# Side-chain recognition between an antibody Fv and a PAS domain-containing protein

The target was a PAS domain-containing protein from Gammaproteobacteria.

Target sequence: MENYALLAFRHAPTPIVVLSYRRIKALNDAFANLFGYTHDELLNQSMQKLFPSVEDFEKIGKEALTGLGLQTNRHYCDERFMRHKTGEIFWATTHGRTLTPDDPFKLAIWHFEKKPQVLSESQLTAREAQIAQYVV

Starting Fv, numbered sequentially along each chain: VH: EVQLVESGGGLIQPGGSLRLSCAASGLTLSSYNMHWVRQAPGKGLEWVSVLEIDGDTDYADSVKGRFTISRNNSKNTLYLQMNSLRAEDTAIYYCARLKKFGLDSWGQGTLVTVSS VL: DIQMTQSPSSVSASVGDRVTITCRASQGISLYLAWYQQKPGKAPQLLIYAASYLQSGVPPRFSGSGSGTDFTLTITSLQPEDFASYYCQQSWDSFPWTFGGGTKVEIK

Predicted complex (target, then binder):
Amino acid sequence: MENYALLAFRHAPTPIVVLSYRRIKALNDAFANLFGYTHDELLNQSMQKLFPSVEDFEKIGKEALTGLGLQTNRHYCDERFMRHKTGEIFWATTHGRTLTPDDPFKLAIWHFEKKPQVLSESQLTAREAQIAQYVV
Amino acid sequence: EVQLVESGGGLIQPGGSLRLSCAASGLTLSSYNMHWVRQAPGKGLEWVSVLEIDGDTDYADSVKGRFTISRNNSKNTLYLQMNSLRAEDTAIYYCARLKKFGLDSWGQGTLVTVSS
Amino acid sequence: DIQMTQSPSSVSASVGDRVTITCRASQGISLYLAWYQQKPGKAPQLLIYAASYLQSGVPPRFSGSGSGTDFTLTITSLQPEDFASYYCQQSWDSFPWTFGGGTKVEIK
């Protein structure tokens, strides 16, 4: 029998990843395509290689822990640079929520929205500074 | 009340095999990531292995290829199959449950001695 | 693998003393650090998770601090039951989730 919930997850146009204690336990096709990896390359792996630097990955680790695990809202949302398998840096909205409120990182769902490069003047100045960090 | 009880330790010669058991009560093992941690006599703690909820496993380099973690859900029991044992595997072996980024429940440990 | 360097390896102290134990990670681990207490002949017990959060039942004289690579466990007003070994452990993102070498707190 076809599993409609699995089909919906696999084929949803939104990039979705499921994490347990920061390790990738499931991902849909849109997530794999966004980052340029295969499912096998990402399953059971750290998210670390999807971030521009170790420093960025550490920073999100702290912010996510605070937002999902240590605060009552159980949700986290941010905009940040991410890293494609080819090394291309792109801007995305990241959104996390827990499915296990009593142990918030036991099972967490994150989704991503790739953002266009069109910016306001203030966003452009901040984004230019962040891009300068990554152009080496 | 959560209880984890290890058993199956003992004296074994180098090259031998032993299977450790960790019987759980007060929790369903398949709902948690479960770990083995060992401690050689007079030494510190060393992480050994994990079995994640979805069945994925990982091992310390020192035991990879020789040890296998598994569980039997109907018996609510975690196992560590230890093959090709070496003197440096001599330790007390603890099973432990992961919750909130910490190993919050531990068994009493079972001693494995590998000696000629 | 992430190496956890714990210091001192031992400390002699008296009841009522303030004891500070440090733990350094070989790379940034954010707040993903736990502290354990182990009394002789007993299994370890979780004291602190996520660098600074006390496990249920842990007395408030224990505190944890730090983020990134440098972490501290502090015992204010040491009690007789606090003479034990203490271990840090990182739970960052990739296995192995390594322990520090331990600190033995002994009665002076």
């Amino acid at each position: 029998m076809e599993n409609y919930a699995l089909l919906a997850f696999r084929h949803a146009p939104t990039p979705i990843v499921v994490l347990s204690y920061r390790r990738i336990k499931a991902l849909n096709d849109a997530f794999a395509n966004l980052f340029g990896y295969t499912h096998d390359e990402l399953l059971n792996q750290s998210m670390q290689k999807l971030f521009p630097s170790v420093e960025d990955f550490e920073k999100i680790g702290k912010e996510a822990l605070t937002g999902l695990g240590l605060q009552t809202n159980r949700h986290y949302c941010d905009e940040r640079f991410m890293r494609h398998k080819t090394g291309e840096i792109f801007w995305a909205t990241t959104h996390g929520r827990t499915l296990t409120p009593d142990d918030p990182f036991k099972l967490a769902i994150w989704h991503f929205e790739k953002k266009p490069q069109v910016l306001s003047e203030s966003q452009l100045t901040a984004r230019e500074a962040q891009i300068a960090q990554y152009v080496v | 009340e959560v209880q984890l009880v290890e058993s199956g330790g003992g004296l074994i010669q180098p090259g031998g095999s032993l299977r450790l058991s960790c019987a759980a009560s007060g929790l369903t093992l398949s709902s948690y990531n479960m770990h083995w941690v060992r401690q050689a006599p007079g030494k510190g703690l060393e992480w050994v292995s994990v079995l994640e909820i979805d069945g994925d496993t990982d091992y310390a380099d020192s035991v990879k290829g020789r040890f296998t973690i598994s569980r039997n859900n109907s018996k609510n029991t975690l196992y560590l199959q230890m093959n090709s044992l070496r003197a440096e595997d001599t330790a007390i072996y603890y099973c432990a449950r992961l919750k909130k980024f910490g190993l919050d429940s531990w068994g009493q440990g079972t001693l494995v001695t590998v000696s000629s | 693998d992430i190496q956890m360097t714990q210091s001192p390896s031992s400390v002699s102290a008296s009841v009522g003393d303030r004891v500070t134990i440090t733990c350094r990670a070989s790379q940034g681990i954010s707040l993903y650090l736990a502290w354990y207490q182990q009394k002789p002949g007993k299994a370890p017990q979780l004291l602190i998770y996520a660098a600074s959060y006390l496990q249920s039942g842990v007395p408030p004289r224990f505190s944890g601090s730090g983020s990134g690579t440098d972490f501290t466990l502090t015992i204010t007003s040491l009690q007789p039951e606090d003479f034990a070994s203490y271990y840090c452990q990182q739970s960052w993102d990739s296995f192995p989730w390594t322990f520090g070498g331990g600190t033995k707190v002994e009665i002076k």

Every structure and effect reported here was computed by a predictive model, not measured.

## 1. Heavy-chain D56K and light-chain S30L

Relative to the starting design, heavy-chain D56K with light-chain S30L was predicted to bind far worse. In CDR-H2, D56 had formed a salt bridge with target R23, while S30 in CDR-L1 had hydrogen-bonded to the backbone of target K62. The variant had no reliable placement. Lysine may have repelled the arginine, and leucine lacked serine's hydroxyl, but their effects could not be separated.

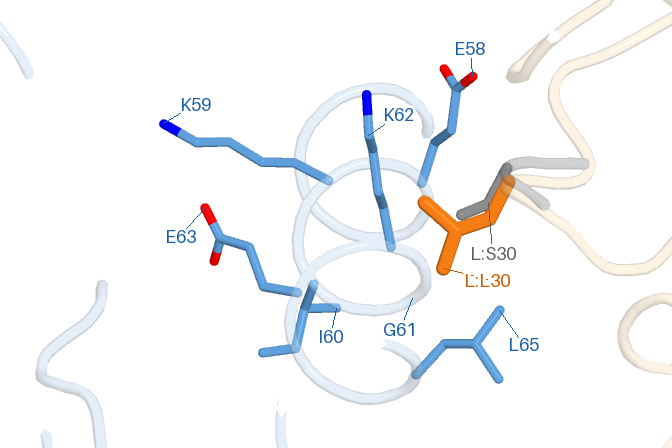
Light-chain S30L is overlaid on the earlier pose, with the old side chain gray, the new one orange, and target residues including E58 and K62 blue. Only one of the repeated predictions is pictured each time, with dashes for its possible hydrogen bonds; the description keeps to bonds found in a majority of the models.

## 2. Light-chain L31Y

When light-chain L31Y was modeled, the complex was greatly destabilized. This CDR-L1 leucine had rested against target K62 and L65. No dependable structure emerged with tyrosine, whose longer, rigid side chain may not have fitted there.

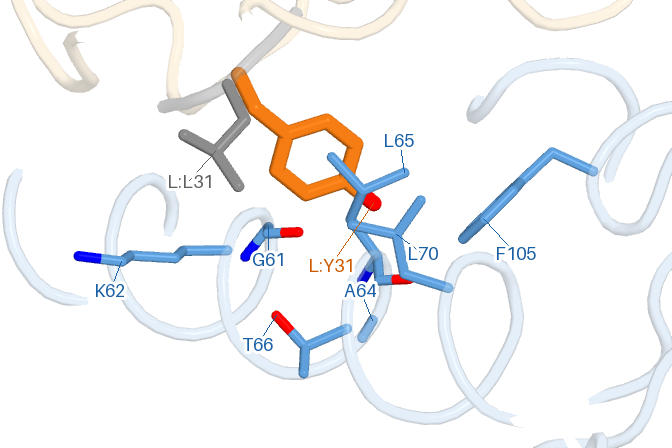
Light-chain L31Y is superimposed on the earlier pose near target K62, L65 and T66.

## 3. Light-chain Y32S and D93G

Following light-chain Y32S and D93G, predicted binding was severely impaired. Y32 in CDR-L1 had lain against target R22, G61 and L65, and D93 in CDR-L3 had hydrogen-bonded to target S46 and touched F57. The new arrangement was uncertain, but shrinking both side chains plausibly removed useful contact surface.

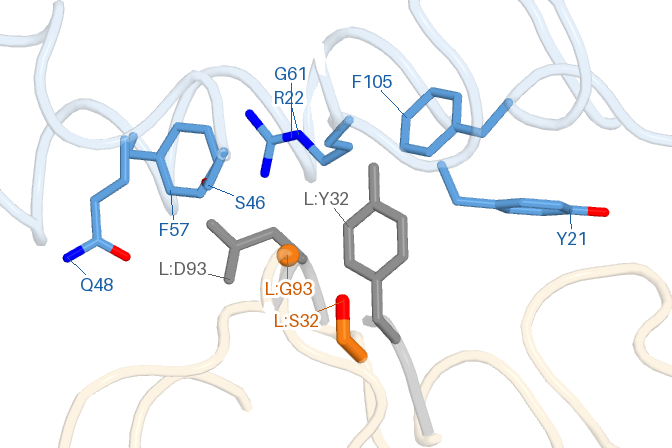
Light-chain Y32S and D93G are shown with target R22, S46, F57 and G61.

## 4. Light-chain G28F and F95E

The binding prediction for light-chain G28F with F95E was a large loss. G28 in CDR-L1 had only grazed target E58, whereas F95 in CDR-L3 had leaned on target R23. Although glutamate could in principle pair with arginine, no convincing complex resulted. Either the lost ring at light-chain 95 or the added bulk at 28 could have been responsible.

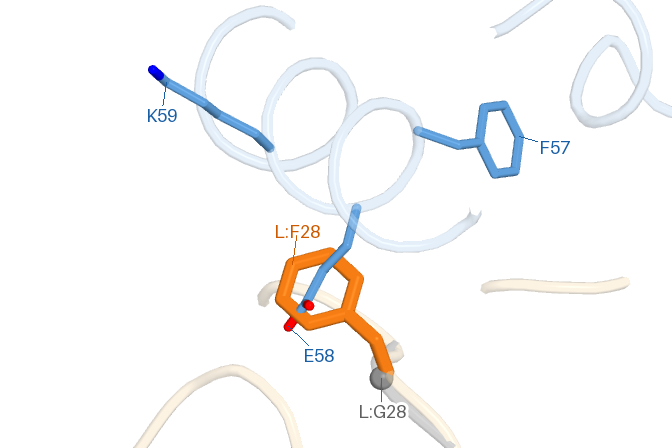
Light-chain G28F is overlaid on the earlier pose beside target F57, E58 and K59.

## 5. Light-chain S30Q and D93H

Compared with the running best, light-chain S30Q with D93H was expected to bind much more weakly. The short original side chains had hydrogen-bonded to the target's K62 backbone and S46, respectively. Their replacements remained polar but may have been too large for those geometries; the model could not place the variant securely.

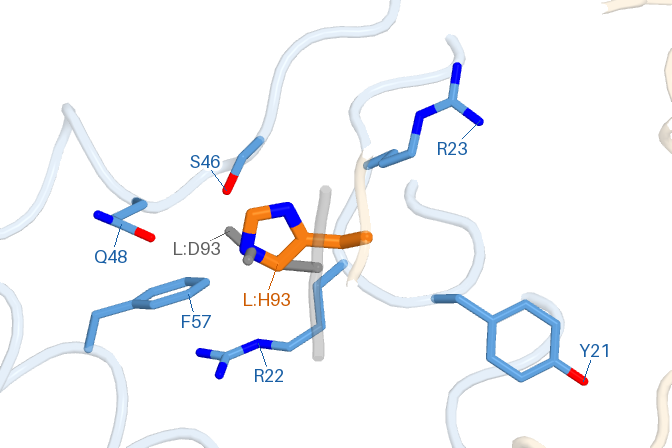
Light-chain D93H is shown with target S46, Q48 and F57.

## 6. Heavy-chain D54S and D56P

Modeling heavy-chain D54S with D56P strongly destabilized the complex. These CDR-H2 aspartates had formed salt bridges with target K25 and R23, respectively. Removing both charges probably weakened attraction to this basic patch, and proline may also have distorted the loop, though no trustworthy structure was available to show it.

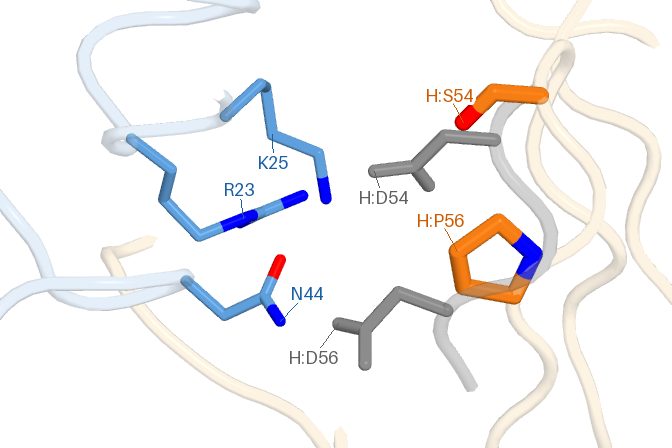
Heavy-chain D54S and D56P appear with target R23, K25 and N44.

## 7. Heavy-chain E52Y

After heavy-chain E52Y, the complex showed greatly impaired binding in the prediction. This CDR-H2 glutamate had bridged both target R23 and K25. Its replacement alone left the binding mode unresolved, suggesting that a bulky, neutral ring could not stand in for the carboxylate. The starting design remained the running best.

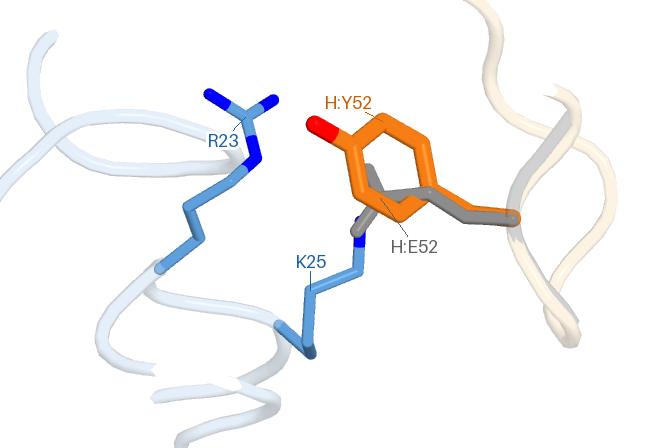
Heavy-chain E52Y is laid onto the earlier pose beside target R23 and K25.

## 8. Heavy-chain D58S and light-chain Y53H

The computed result for heavy-chain D58S with light-chain Y53H was a gain in binding. D58 in CDR-H2 had made no consistent contact, and serine just brushed target R23. In CDR-L2, histidine gave up the tyrosine's contact with target L70. Meanwhile, heavy-chain D56 acquired a hydrogen bond to target N44, so CDR-H2 may have settled more favorably. Neither substitution could be credited alone, and both were carried forward.

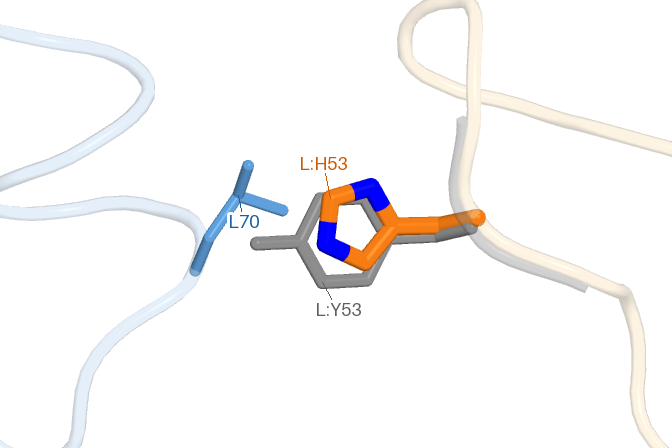
Light-chain Y53H is shown with target L70.

## 9. Light-chain W92F

Relative to the new running best, light-chain W92F was predicted to bind worse. The CDR-L3 tryptophan had covered target R22, F57, E58 and G61. Phenylalanine kept the backbone hydrogen bond to R22 but packed against only F57 and E58. New contacts between light-chain S30 and target E58 apparently did not compensate, and the substitution was set aside.

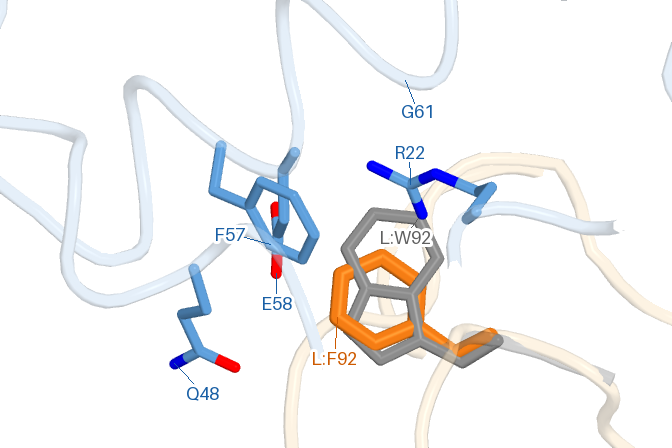
Light-chain W92F appears among target R22, F57, E58 and G61.

## 10. Heavy-chain F101Y and light-chain Y32H

When heavy-chain F101Y and light-chain Y32H were modeled, the complex was severely destabilized. F101 in CDR-H3 had nestled against target Y21, R22, L65 and F105, sharing R22 and L65 with light-chain Y32. The new contacts could not be established, but added polarity at either position may have suited this largely nonpolar patch poorly.

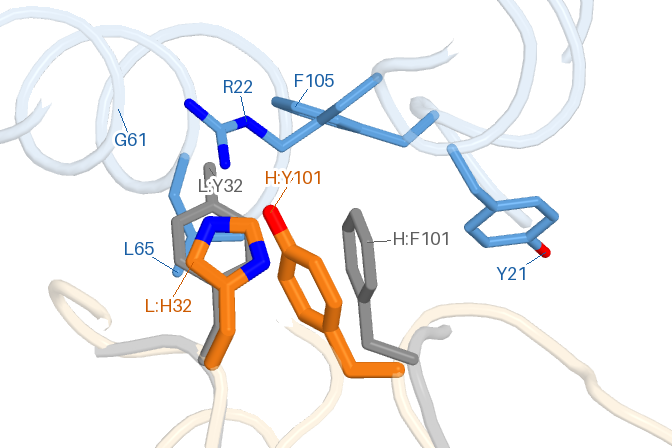
Heavy-chain F101Y and light-chain Y32H are overlaid on the earlier pose with target Y21, R22, G61, L65 and F105.

## 11. Light-chain Y32F and W92F

Following light-chain Y32F and W92F, predicted binding improved. F32 lost the tyrosine's hydrogen bond to the target G61 backbone, but kept its packing and reached target F105. F92 now met target V54 as well as F57 and E58. Light-chain S30 gained hydrogen bonds to target E58, while heavy-chain F101 lost contact with target L65.

Because W92F alone had been unfavorable in the same background, Y32F made the difference, at least alongside F92. Removing the hydroxyl may have let the rings seat more closely. Both substitutions entered the running best.

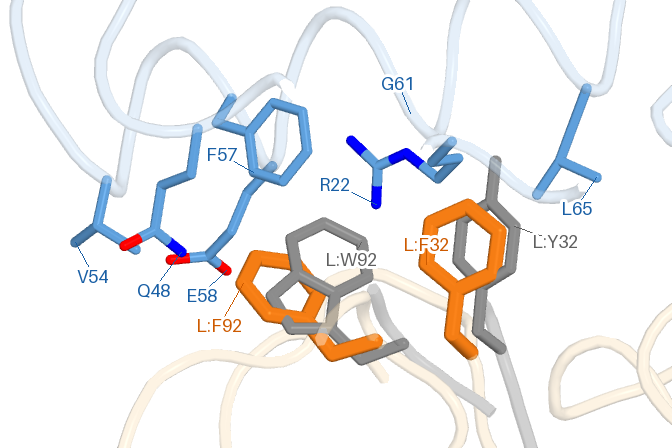
Light-chain Y32F and W92F are shown with target R22, V54, F57, E58, G61 and L65.

## 12. Light-chain Y49V and F92S

For light-chain Y49V with F92S, the prediction was a large loss of binding. Framework position 49 made no persistent target contact before or after. Serine at 92 lost the packing against target V54, F57 and E58 and the backbone hydrogen bond to R22. Farther away, the salt bridge from heavy-chain D56 to target K25 also disappeared. The missing ring at 92 was the likelier cause, although an indirect framework effect remained possible.

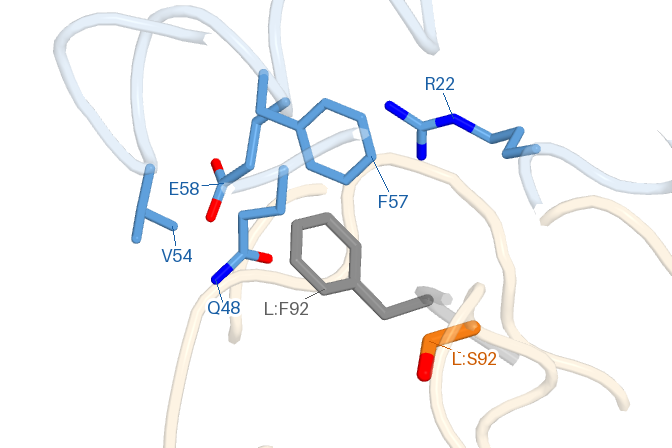
Light-chain F92S appears with target R22, V54, F57 and E58.

## 13. Light-chain A50I

Against the running best, light-chain A50I was expected to bind better. The CDR-L2 alanine had made no lasting contact, whereas isoleucine reached target L65, already flanked by light-chain L31 and F32. The larger aliphatic side chain probably buried more of that leucine. The substitution was carried forward.

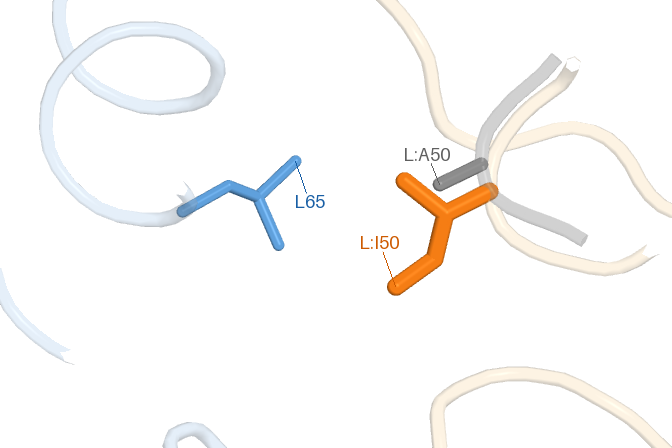
Light-chain A50I is shown beside target L65.

## 14. Heavy-chain D56T and light-chain D93Q

With heavy-chain D56T and light-chain D93Q, the modeled complex was destabilized. D56 had formed salt bridges with target R23 and K25 and a hydrogen bond with N44; threonine merely skimmed all three. Glutamine lost the hydrogen bond that D93 had made to target S46, along with its packing against F57. Light-chain W97 also lost contact with target Y21. Either aspartate, or both, may have supplied a charge or geometry that its neutral replacement lacked.

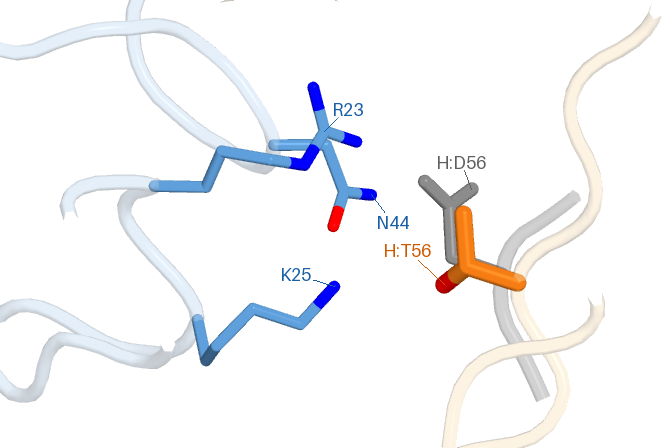
Heavy-chain D56T appears with target R23, K25 and N44.

## 15. Light-chain S30N

After light-chain S30N, computed binding was greatly impaired. Asparagine preserved serine's hydrogen bonds to target E58 and added packing against K62, while light-chain F92 lost contact with target V54. The larger residue may have shifted the neighboring loop, but these modest changes did not explain so large a loss.

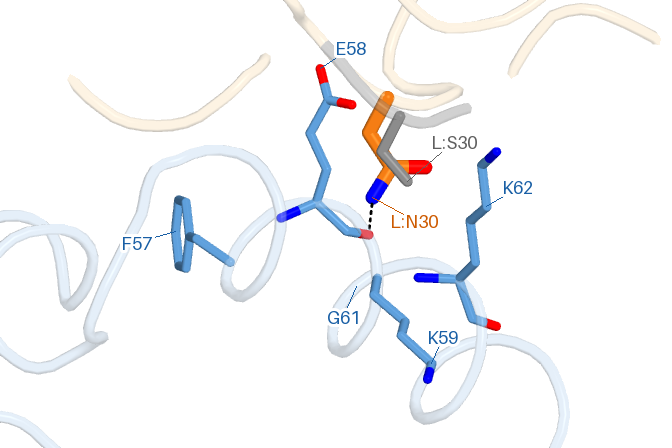
Light-chain S30N is shown with target E58, G61 and K62.

## 16. Heavy-chain E52K and K100P

The binding prediction for heavy-chain E52K with K100P was a steep loss. E52 had paired with target R23 and K25, and K100 in CDR-H3 had hydrogen-bonded through its backbone to target D103. No credible placement emerged. Charge reversal probably introduced repulsion, while proline, which has no backbone NH, could have disrupted the hydrogen bond.

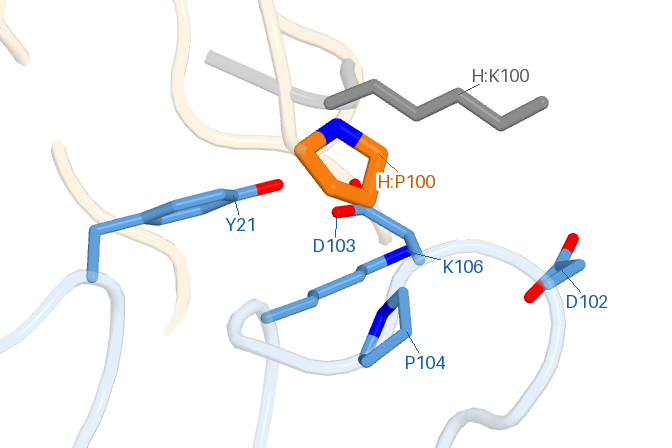
Heavy-chain K100P is superimposed on the earlier pose near target Y21, D102 and D103.

## 17. Heavy-chain E52F and light-chain F32D

Relative to the running best, heavy-chain E52F with light-chain F32D was predicted to bind far worse. The first removed an acid facing target R23 and K25; the second put a charge where a ring had met target R22, G61, L65 and F105. The resulting geometry was uncertain, and either mismatch might have sufficed.

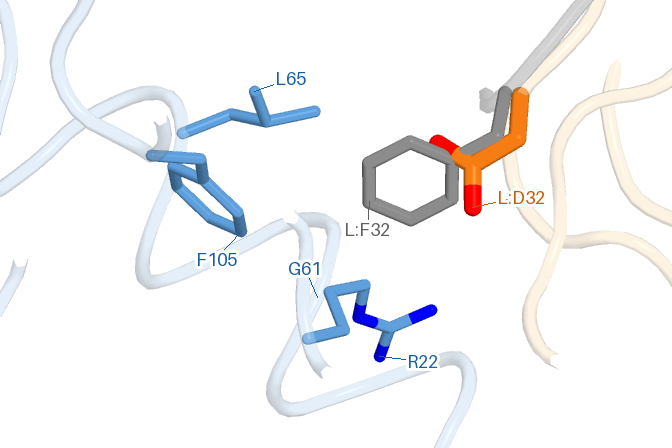
Light-chain F32D is overlaid on the earlier pose with target R22, G61, L65 and F105.

## The resulting design and the target's preferences

The best design carried heavy-chain D58S and light-chain Y32F, A50I, Y53H and W92F. It had a confidently modeled interface and was predicted to bind far better than the starting Fv.

Final sequence: VH: EVQLVESGGGLIQPGGSLRLSCAASGLTLSSYNMHWVRQAPGKGLEWVSVLEIDGDTSYADSVKGRFTISRNNSKNTLYLQMNSLRAEDTAIYYCARLKKFGLDSWGQGTLVTVSS VL: DIQMTQSPSSVSASVGDRVTITCRASQGISLFLAWYQQKPGKAPQLLIYIASHLQSGVPPRFSGSGSGTDFTLTITSLQPEDFASYYCQQSFDSFPWTFGGGTKVEIK

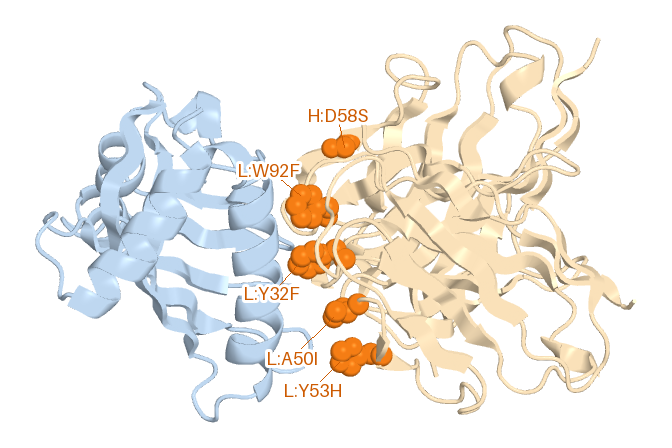
The whole final complex is shown with the target pale blue, the binder pale orange, and side chains that differ from the start as orange spheres.

The predictions favored acidic side chains at heavy-chain 52, 54 and 56, facing target R23 and K25. Every variant that removed one fared worse, although only position 52 was tested alone.

They also favored nonpolar coverage of the target surface around Y21, L65 and F105, supplied by heavy-chain F101 and light-chain L31, F32, I50 and W97. Against target F57 and E58, light-chain 92 was best kept aromatic, with phenylalanine favored only in the company of light-chain F32. Short polar residues, light-chain S30 and D93, suited the hydrogen bonds to target E58 and S46.

The changes to avoid, on these predictions, were neutralizing or reversing the acids facing the basic patch, enlarging light-chain 30 or 31, and exchanging the central aromatic rings for small or charged side chains.